# Designing a minibinder against a UpxY antiterminator

The site considered here poses a problem of mixed chemistry. It lies on a UpxY family transcription antiterminator from Alistipes, where two helices and nearby loops present a modest nonpolar patch bordered by both basic and acidic side chains. A binder must cover the patch while accommodating charged groups that are costly to remove from water. All structures and outcomes described here are computed, and none rests on a measured affinity.

Target sequence: MIDLPEKEHWYALRIFHNKIGTIKARIDRCGFQSYIPMRTVERITEGRLKHVAEPVIPSLLFIRTPREYVEAIRKDPASYASVYCFPGTSTPAEISDHEMEIFMFVTKVGSDRLETVDLALAKGDRIRVTAGIFKGAEGYIARVHNAKRLIVAIEGVAAIATTYIPKSYIEKISL

Starting minibinder, 63 residues: MKKSTMKLEKEVKKGKRIAQVFLRTEKKGKKKRRSYLVVTSEPKVYRLTEKQLKEFLKKFKSQ

Here is the predicted structure of the unmutated complex.
Amino acid sequence: MIDLPEKEHWYALRIFHNKIGTIKARIDRCGFQSYIPMRTVERITEGRLKHVAEPVIPSLLFIRTPREYVEAIRKDPASYASVYCFPGTSTPAEISDHEMEIFMFVTKVGSDRLETVDLALAKGDRIRVTAGIFKGAEGYIARVHNAKRLIVAIEGVAAIATTYIPKSYIEKISL
Amino acid sequence: MKKSTMKLEKEVKKGKRIAQVFLRTEKKGKKKRRSYLVVTSEPKVYRLTEKQLKEFLKKFKSQ
Repeated sequence: MIDLPEKEHWYALRIFHNKIGTIKARIDRCGFQSYIPMRTVERITEGRLKHVAEPVIPSLLFIRTPREYVEAIRKDPASYASVYCFPGTSTPAEISDHEMEIFMFVTKVGSDRLETVDLALAKGDRIRVTAGIFKGAEGYIARVHNAKRLIVAIEGVAAIATTYIPKSYIEKISL
Repeated sequence: MKKSTMKLEKEVKKGKRIAQVFLRTEKKGKKKRRSYLVVTSEPKVYRLTEKQLKEFLKKFKSQ
């Protein structure tokens, strides 16, 4: 029978028992978008300094799929997956493309400077970055480790701080 | 309480094309009902009965 195209949305999942790579590969093979926020860290292995990539938030995976696919993953016990939902519901929470694109931009550009922070820091006036490597990003400003840093967040899921941002690089977003 | 479960039963490949077949099992009272979700690498998602799945896979493999 005819399959009606369903709109794709970004969803956030936590995937446990070391299944995140398997699930991500499965989604990627079908041509859907997926994202794991990665940071570059320095490790000393056998006396050598190396730059390695690691997830900023363990187990966190974002996917852009029709809702039915995220539901299939959630309902399969072998996935060891939970899905972030709208508050008070079992409905997978949709993340807007705009917010997700900002989040991916910032976390990719700032990959050597990322740190998870409390979601509560993603509050106050929304700002836009007007200069520097984060030019065009939107988010919030909070003091983290005694420096004003850009905070990007996905509501209910994660907040990530970048490096120091000069006040002159920031403008408040008016409505 | 959960009324349905999903299980990835198989992934069928033909060249670069992929079909992932999920079995959906729903409990309604004491009866179980089965249907399928097929996710392809076009990508597309299909909701199929068992009869429709058999025909779908025959066509998928012949292409």

The starting binder meets the site with four strands. The first forms backbone hydrogen bonds with target Lys75 and Asp76, the middle two cover the region around target Cys30, Tyr69 and Ala72, and the fourth lies by target Asp3, Glu6, Pro66 and Glu68. Each step mutates the current lead, meaning the best design so far, and is judged against it.

## 1. Ser4Glu + Met6Phe + Leu8Phe

Carrying Ser4Glu + Met6Phe + Leu8Phe, the binder is predicted to bind better than the starting design, and it becomes the current lead. All three mutations lie in the first strand. Binder Glu4 replaces a hydrogen bond to target Lys75 with a salt bridge and packing. Binder Phe6 still rests on target Ala72 and Lys75, binder Phe8 rests on target Arg26, and both keep their backbone hydrogen bonds. Charge pairing and broader nonpolar surfaces could each help, but this step cannot separate them.

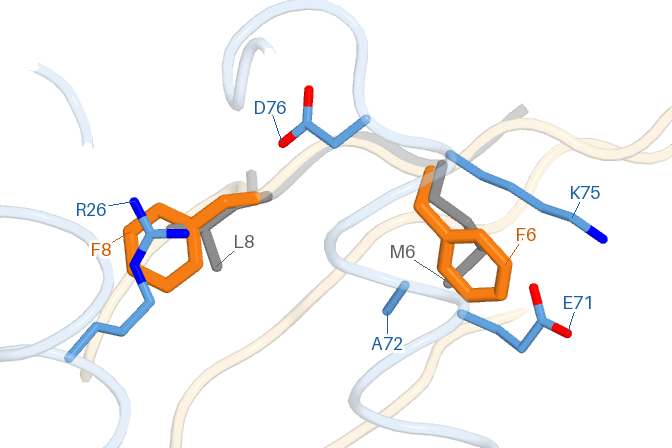
Met6Phe + Leu8Phe near target Arg26, Ala72, Lys75 and Asp76, with old side chains gray, new ones orange and target residues blue. The close-ups each come from a single predicted structure, whose polar contacts are dashed; the text counts only contacts that most of the models share.

## 2. Glu11His

Where Glu11His is made, predicted affinity slips, and the mutation is dropped. Glu11, in the binder's first strand, lies against target Arg29 and forms a salt bridge with it, whereas histidine only grazes that arginine. A mostly neutral imidazole is a poor substitute for a carboxylate, so the lost charge pair is the likely cause.

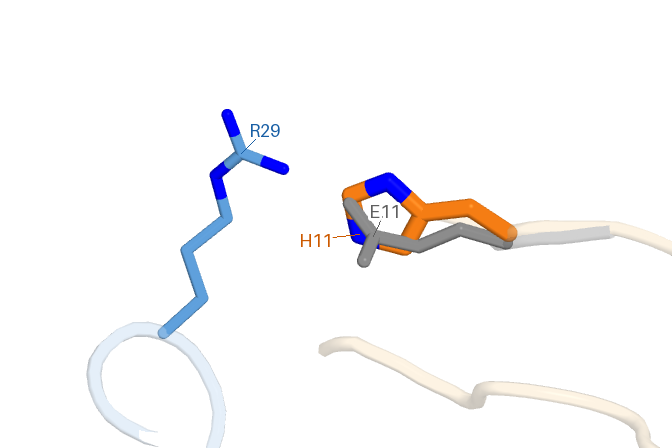
Glu11His beside target Arg29.

## 3. Phe6Met + Phe8Leu + Pro43Gly + Thr49Ser

In this model, Phe6Met + Phe8Leu + Pro43Gly + Thr49Ser appears to leave the binder worse at binding the target, so the current lead stands. Binder positions 6 and 8 revert to their starting residues and keep the same partners. In a binder loop, Pro43 rests on target Phe32, which glycine scarcely reaches, while position 49 has no stable contact either way. Reduced nonpolar coverage or a more flexible loop could explain the loss.

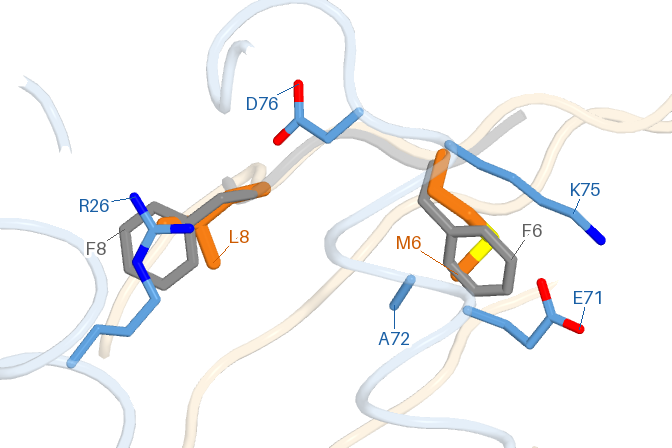
Phe6Met + Phe8Leu near target Arg26, Ala72, Lys75 and Asp76.

## 4. Val45Leu

The Val45Leu variant is predicted to associate more readily than the current lead and replaces it. In the binder's fourth strand, valine contacts target Pro66 and Glu68. Leucine keeps both and adds packing and a backbone hydrogen bond with target Leu4, while binder Tyr46 gains contact with target Met1. The longer side chain plausibly fills space toward the target's N-terminal segment.

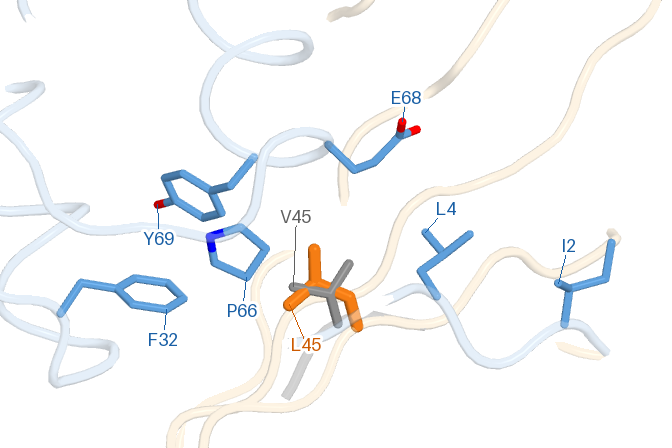
Val45Leu among target Leu4, Phe32, Pro66, Glu68 and Tyr69.

## 5. Phe8His + Leu45Ala + Tyr46Glu

The calculations indicate that Phe8His + Leu45Ala + Tyr46Glu strongly disfavors complex formation, and the set is discarded. No reliable bound arrangement emerges, so only the old contacts guide interpretation. Alanine is probably too short to span target Leu4, Pro66 and Glu68, glutamate would bring negative charge toward target Asp3, and histidine alters the surface offered to target Arg26.

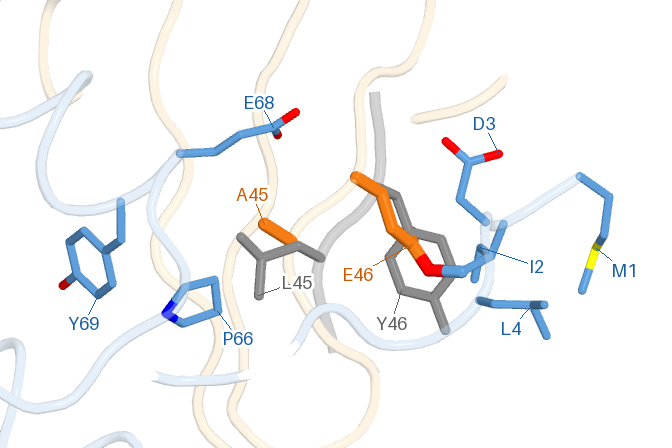
Leu45Ala + Tyr46Glu near target Met1, Asp3, Leu4, Pro66 and Glu68.

## 6. Lys44Arg

Lys44Arg is computed to be about affinity-neutral and is not retained. Both residues at this fourth-strand position lie against target Glu6. Exchanging one long cationic side chain for another apparently preserves what this acidic edge can use.

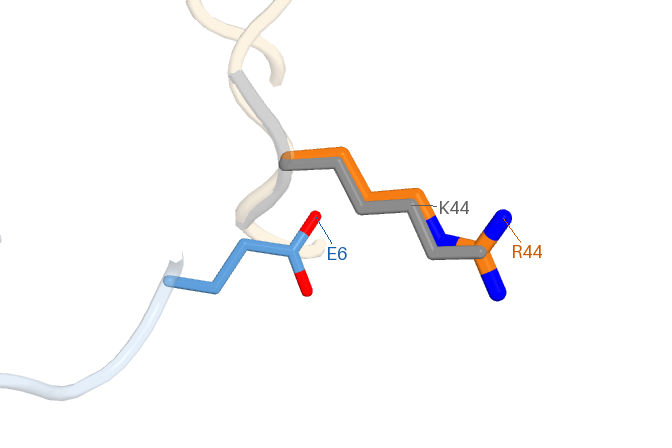
Lys44Arg beside target Glu6.

## 7. Phe6Gln + Phe22Trp + Thr40Trp + Pro43Val

Carrying Phe6Gln + Phe22Trp + Thr40Trp + Pro43Val, the binder is severely impaired in predicted binding, and the current lead stays. The variant cannot be placed with confidence. In the lead, binder Phe6 and Phe22 both cover target Ala72, binder Thr40 skims target Cys30, and binder Pro43 meets target Phe32. Added polarity and two bulky indoles may disrupt this fit, although no single mutation can be blamed.

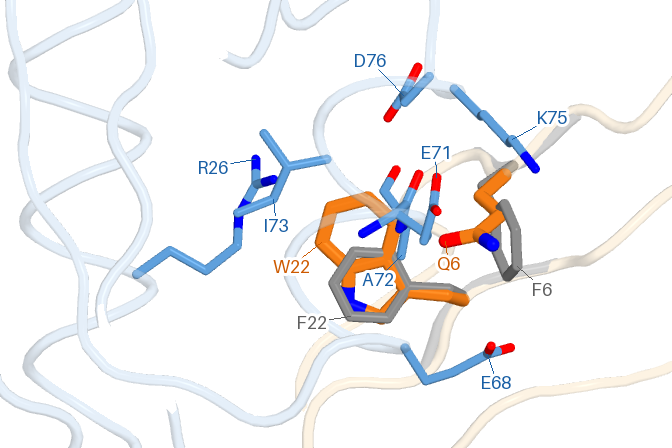
Phe6Gln + Phe22Trp, laid onto the earlier design's pose, near target Glu71, Ala72 and Lys75.

## 8. Phe8Leu + Lys28Glu + Lys44Arg

Where Phe8Leu + Lys28Glu + Lys44Arg is made, modelled affinity is roughly preserved, and the lead is unchanged. Binder Leu8 keeps the contacts with target Arg26 and Asp76, and binder position 28 has no steady partner. Binder Arg44 leaves target Glu6 and just brushes target Asp3. Elsewhere, binder Arg47 gains a salt bridge to target Glu6, while binder Leu45 loses its backbone hydrogen bond. These changes may be minor or may offset one another.

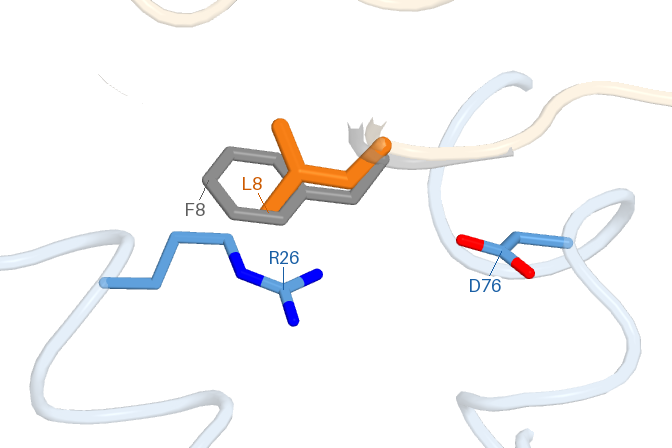
Phe8Leu beside target Arg26 and Asp76.

## 9. Glu11Asp + Pro43Val + Tyr46Arg

In this model, Glu11Asp + Pro43Val + Tyr46Arg appears to leave the binder far worse at binding, and it is set aside. Binder Asp11 keeps the salt bridge to target Arg29 but no longer lies against it. Binder Val43 loses target Phe32, and binder Arg46 loses target Met1 and Asp3 despite its complementary charge. Binder Ser41 also leaves target Cys30, suggesting that the loop and the adjoining fourth strand sit less well.

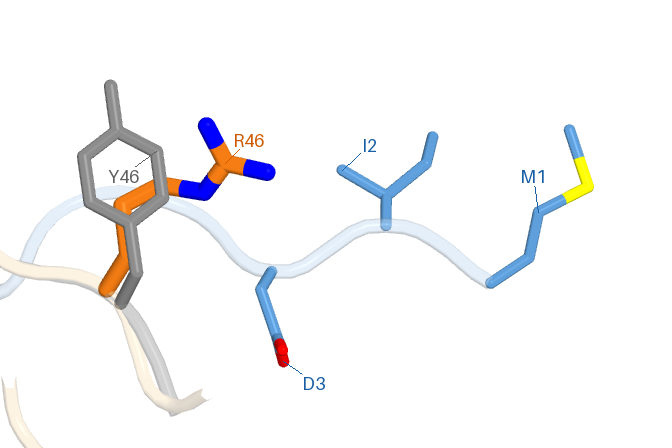
Tyr46Arg near target Met1, Ile2 and Asp3.

## 10. Phe8Leu

The Phe8Leu variant is expected to associate about as readily as the current lead, which keeps Phe8. Leucine maintains both the packing against target Arg26 and the backbone hydrogen bond to target Asp76. An aromatic ring therefore seems unnecessary here, which points to the other mutations as the likelier causes in steps 1 and 3.

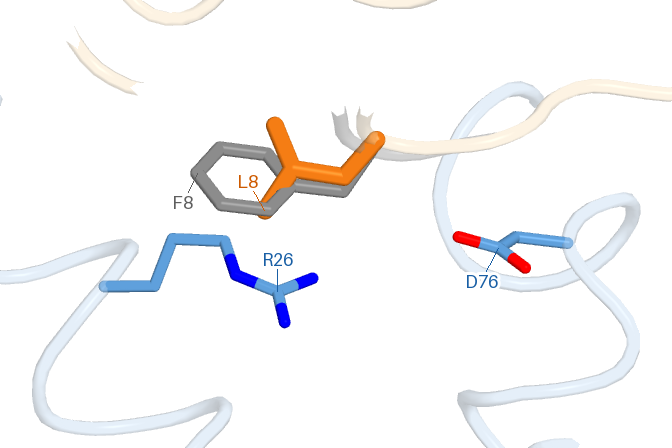
Phe8Leu with target Arg26 and Asp76.

## 11. Phe8Leu + Glu11Lys + Ile18Tyr + Val39Ile

The calculations indicate that Phe8Leu + Glu11Lys + Ile18Tyr + Val39Ile strongly disfavors complex formation, and none of it is kept. With no dependable pose, the explanation is tentative. Binder Lys11 would replace the salt bridge to target Arg29 with repulsion. Larger residues at binder positions 18 and 39 might also crowd target Arg29 and the target Phe32 and Tyr69 pair, respectively.

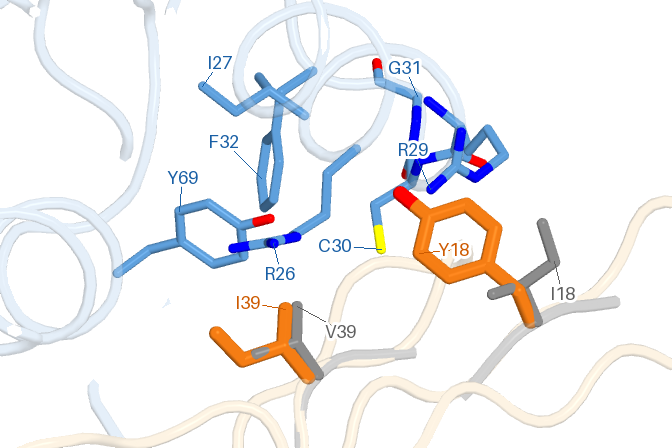
Ile18Tyr + Val39Ile, laid onto the earlier design's pose, near target Arg29, Cys30, Phe32 and Tyr69.

## 12. Met1Gln + Ile18Val + Gln20Tyr + Lys28Glu

Met1Gln + Ile18Val + Gln20Tyr + Lys28Glu is computed to be affinity-enhancing, and all four mutations enter the current lead. Binder positions 1 and 28 make no lasting target contact. In the binder's second strand, Val18 still meets target Arg29. Binder Tyr20 continues to cover target Arg26 and Cys30 but gives up glutamine's hydrogen bonds to the target's Arg26 backbone and Tyr69.

Farther away, binder Lys44 and Arg47 gain salt bridges to target Asp3 and Glu6, respectively, although binder Leu45 loses its backbone hydrogen bond and binder Lys13 approaches the like charge of target Arg29. The broad ring and new charge pairs may outweigh these costs, but no mutation can be credited alone.

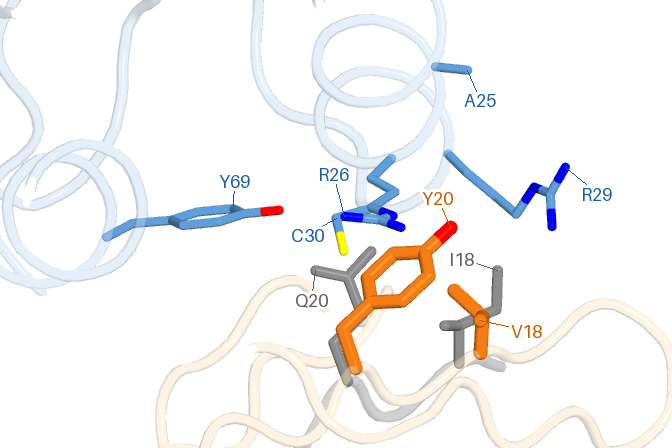
Ile18Val + Gln20Tyr near target Ala25, Arg26, Arg29, Cys30 and Tyr69.

## 13. Phe8Leu + Leu45Gln + Tyr46Asn

Carrying Phe8Leu + Leu45Gln + Tyr46Asn, the binder is greatly impaired in predicted binding, so the lead stands. The binder shifts on the target, though its Leu8 retains the usual partners. Binder Gln45 loses target Pro66, and binder Asn46 only grazes target Glu68, replacing a tyrosine with no stable contact in this lead. The salt bridges to target Asp3 and Glu6 also disappear. Loss of a nonpolar anchor at binder position 45 is a reasonable, unproven explanation.

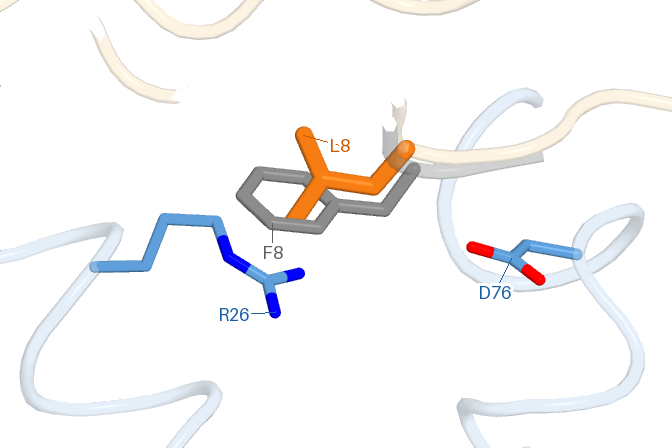
Phe8Leu next to target Arg26 and Asp76.

## 14. Glu4Asn + Glu11Phe + Leu37Gln + Arg47Leu

Where Glu4Asn + Glu11Phe + Leu37Gln + Arg47Leu is made, predicted affinity falls steeply, and the variant is discarded. No trustworthy complex is obtained. The mutations remove the charged partners of target Lys75, Arg29, Glu6 and Glu68, and make polar the third-strand residue that rests on target Glu68. Losing so much charge complementarity at once probably contributes.

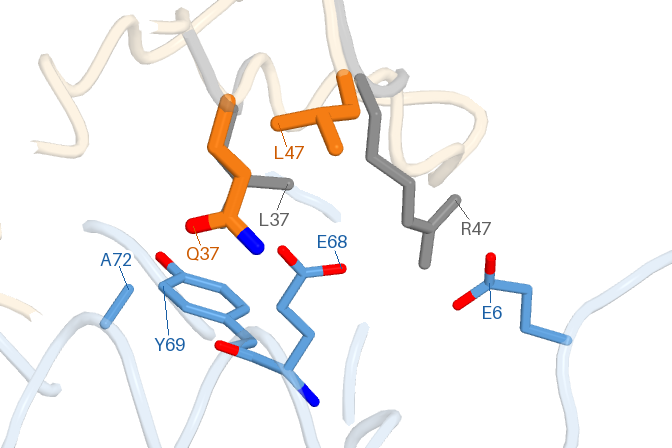
Leu37Gln + Arg47Leu, laid onto the earlier design's pose, near target Glu6, Glu68, Tyr69 and Ala72.

## 15. Phe6Trp + Phe8Trp + Glu11Trp + Leu37Lys

In this model, Phe6Trp + Phe8Trp + Glu11Trp + Leu37Lys appears to leave the binder far worse at binding, and the lead is kept. Its placement is uncertain. Three indoles may crowd the strand that pairs with target Lys75 and Asp76, and one removes the acidic partner of target Arg29. Any attraction between binder Lys37 and target Glu68 seems insufficient to compensate.

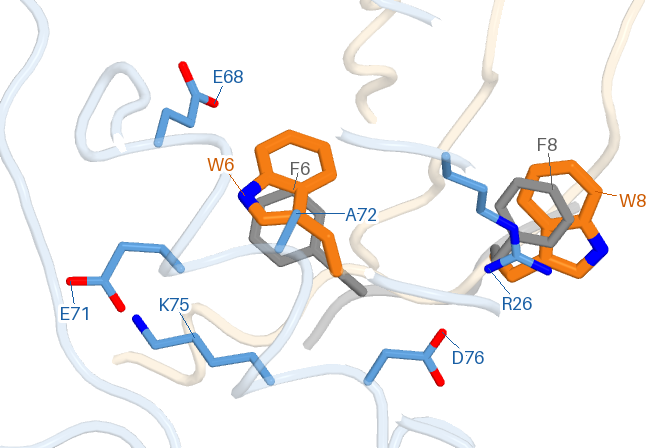
Phe6Trp + Phe8Trp, laid onto the earlier design's pose, near target Arg26, Ala72, Lys75 and Asp76.

## 16. Phe6Gly + Leu37Trp + Arg47His

The Phe6Gly + Leu37Trp + Arg47His variant is predicted to associate far less readily than the current lead and is not adopted. Its bound geometry is unresolved. Glycine removes the ring covering target Glu71, Ala72 and Lys75, tryptophan adds bulk beside target Glu68, and histidine is unlikely to sustain arginine's salt bridges to target Glu6 and Glu68. Any of these could contribute.

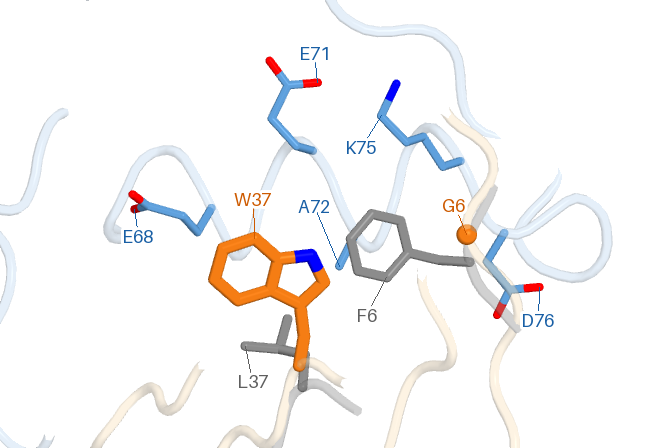
Phe6Gly + Leu37Trp near target Glu68, Glu71, Ala72 and Lys75.

## 17. Phe6Ile

The calculations indicate that Phe6Ile strongly disfavors complex formation, so phenylalanine stays. Isoleucine still touches target Ala72 and Lys75 but loses target Glu71 and the backbone hydrogen bond with target Lys75. Binder Glu4 also stops packing against that lysine, and a new salt bridge from binder Arg24 to target Glu68 does not compensate. Because methionine and phenylalanine both support the backbone bond, isoleucine's branching close to the main chain may hinder the strand's approach.

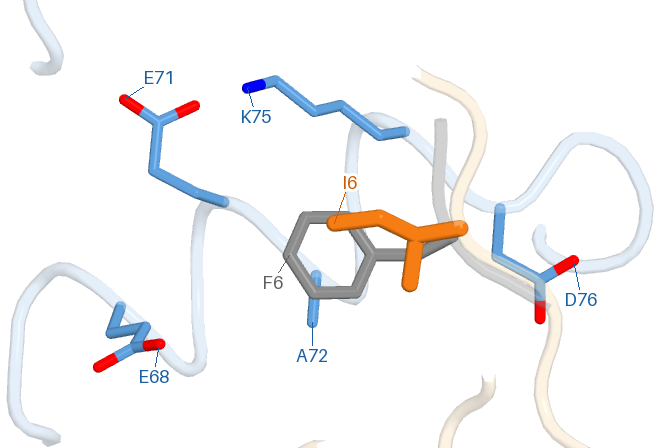
Phe6Ile near target Glu71, Ala72, Lys75 and Asp76.

## The resulting design and what the target favors

The best design is the lead from step 12, which is predicted to bind far better than the start. It carries Met1Gln + Ser4Glu + Met6Phe + Leu8Phe + Ile18Val + Gln20Tyr + Lys28Glu + Val45Leu.

Final sequence: QKKETFKFEKEVKKGKRVAYVFLRTEKEGKKKRRSYLVVTSEPKLYRLTEKQLKEFLKKFKSQ

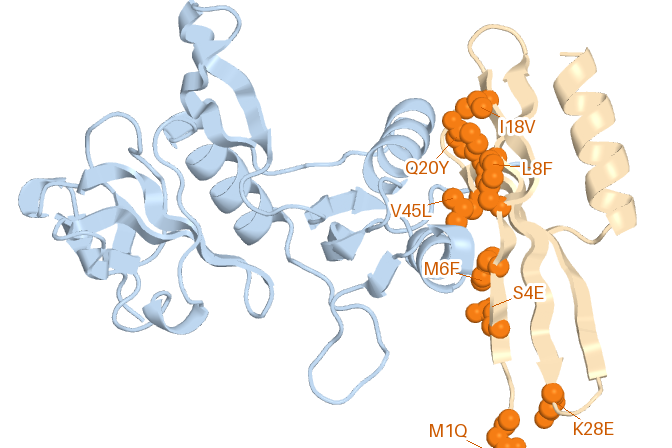
The final complex, with the target pale blue, the binder pale orange and side chains that differ from the start as orange spheres.

Single mutations give the clearest guidance. The predictions favor phenylalanine at binder position 6, covering target Glu71, Ala72 and Lys75 with its backbone hydrogen bond intact. They also favor glutamate at binder position 11, opposite target Arg29, and leucine at binder position 45, against target Pro66. Binder position 8 accepts either leucine or phenylalanine.

Combined mutations lend weaker support to binder Tyr20 over target Arg26 and Cys30, binder Pro43 beside target Phe32, and moderately sized nonpolar residues at binder positions 18, 22, 37 and 39. Around these, the predictions favor matched charges: binder Glu4 for target Lys75, and binder Lys44 and Arg47 for target Asp3, Glu6 and Glu68. They argue against isoleucine at binder position 6 and, less directly, against small or polar residues at binder position 45, removal of the peripheral salt bridges, and several bulky additions at once.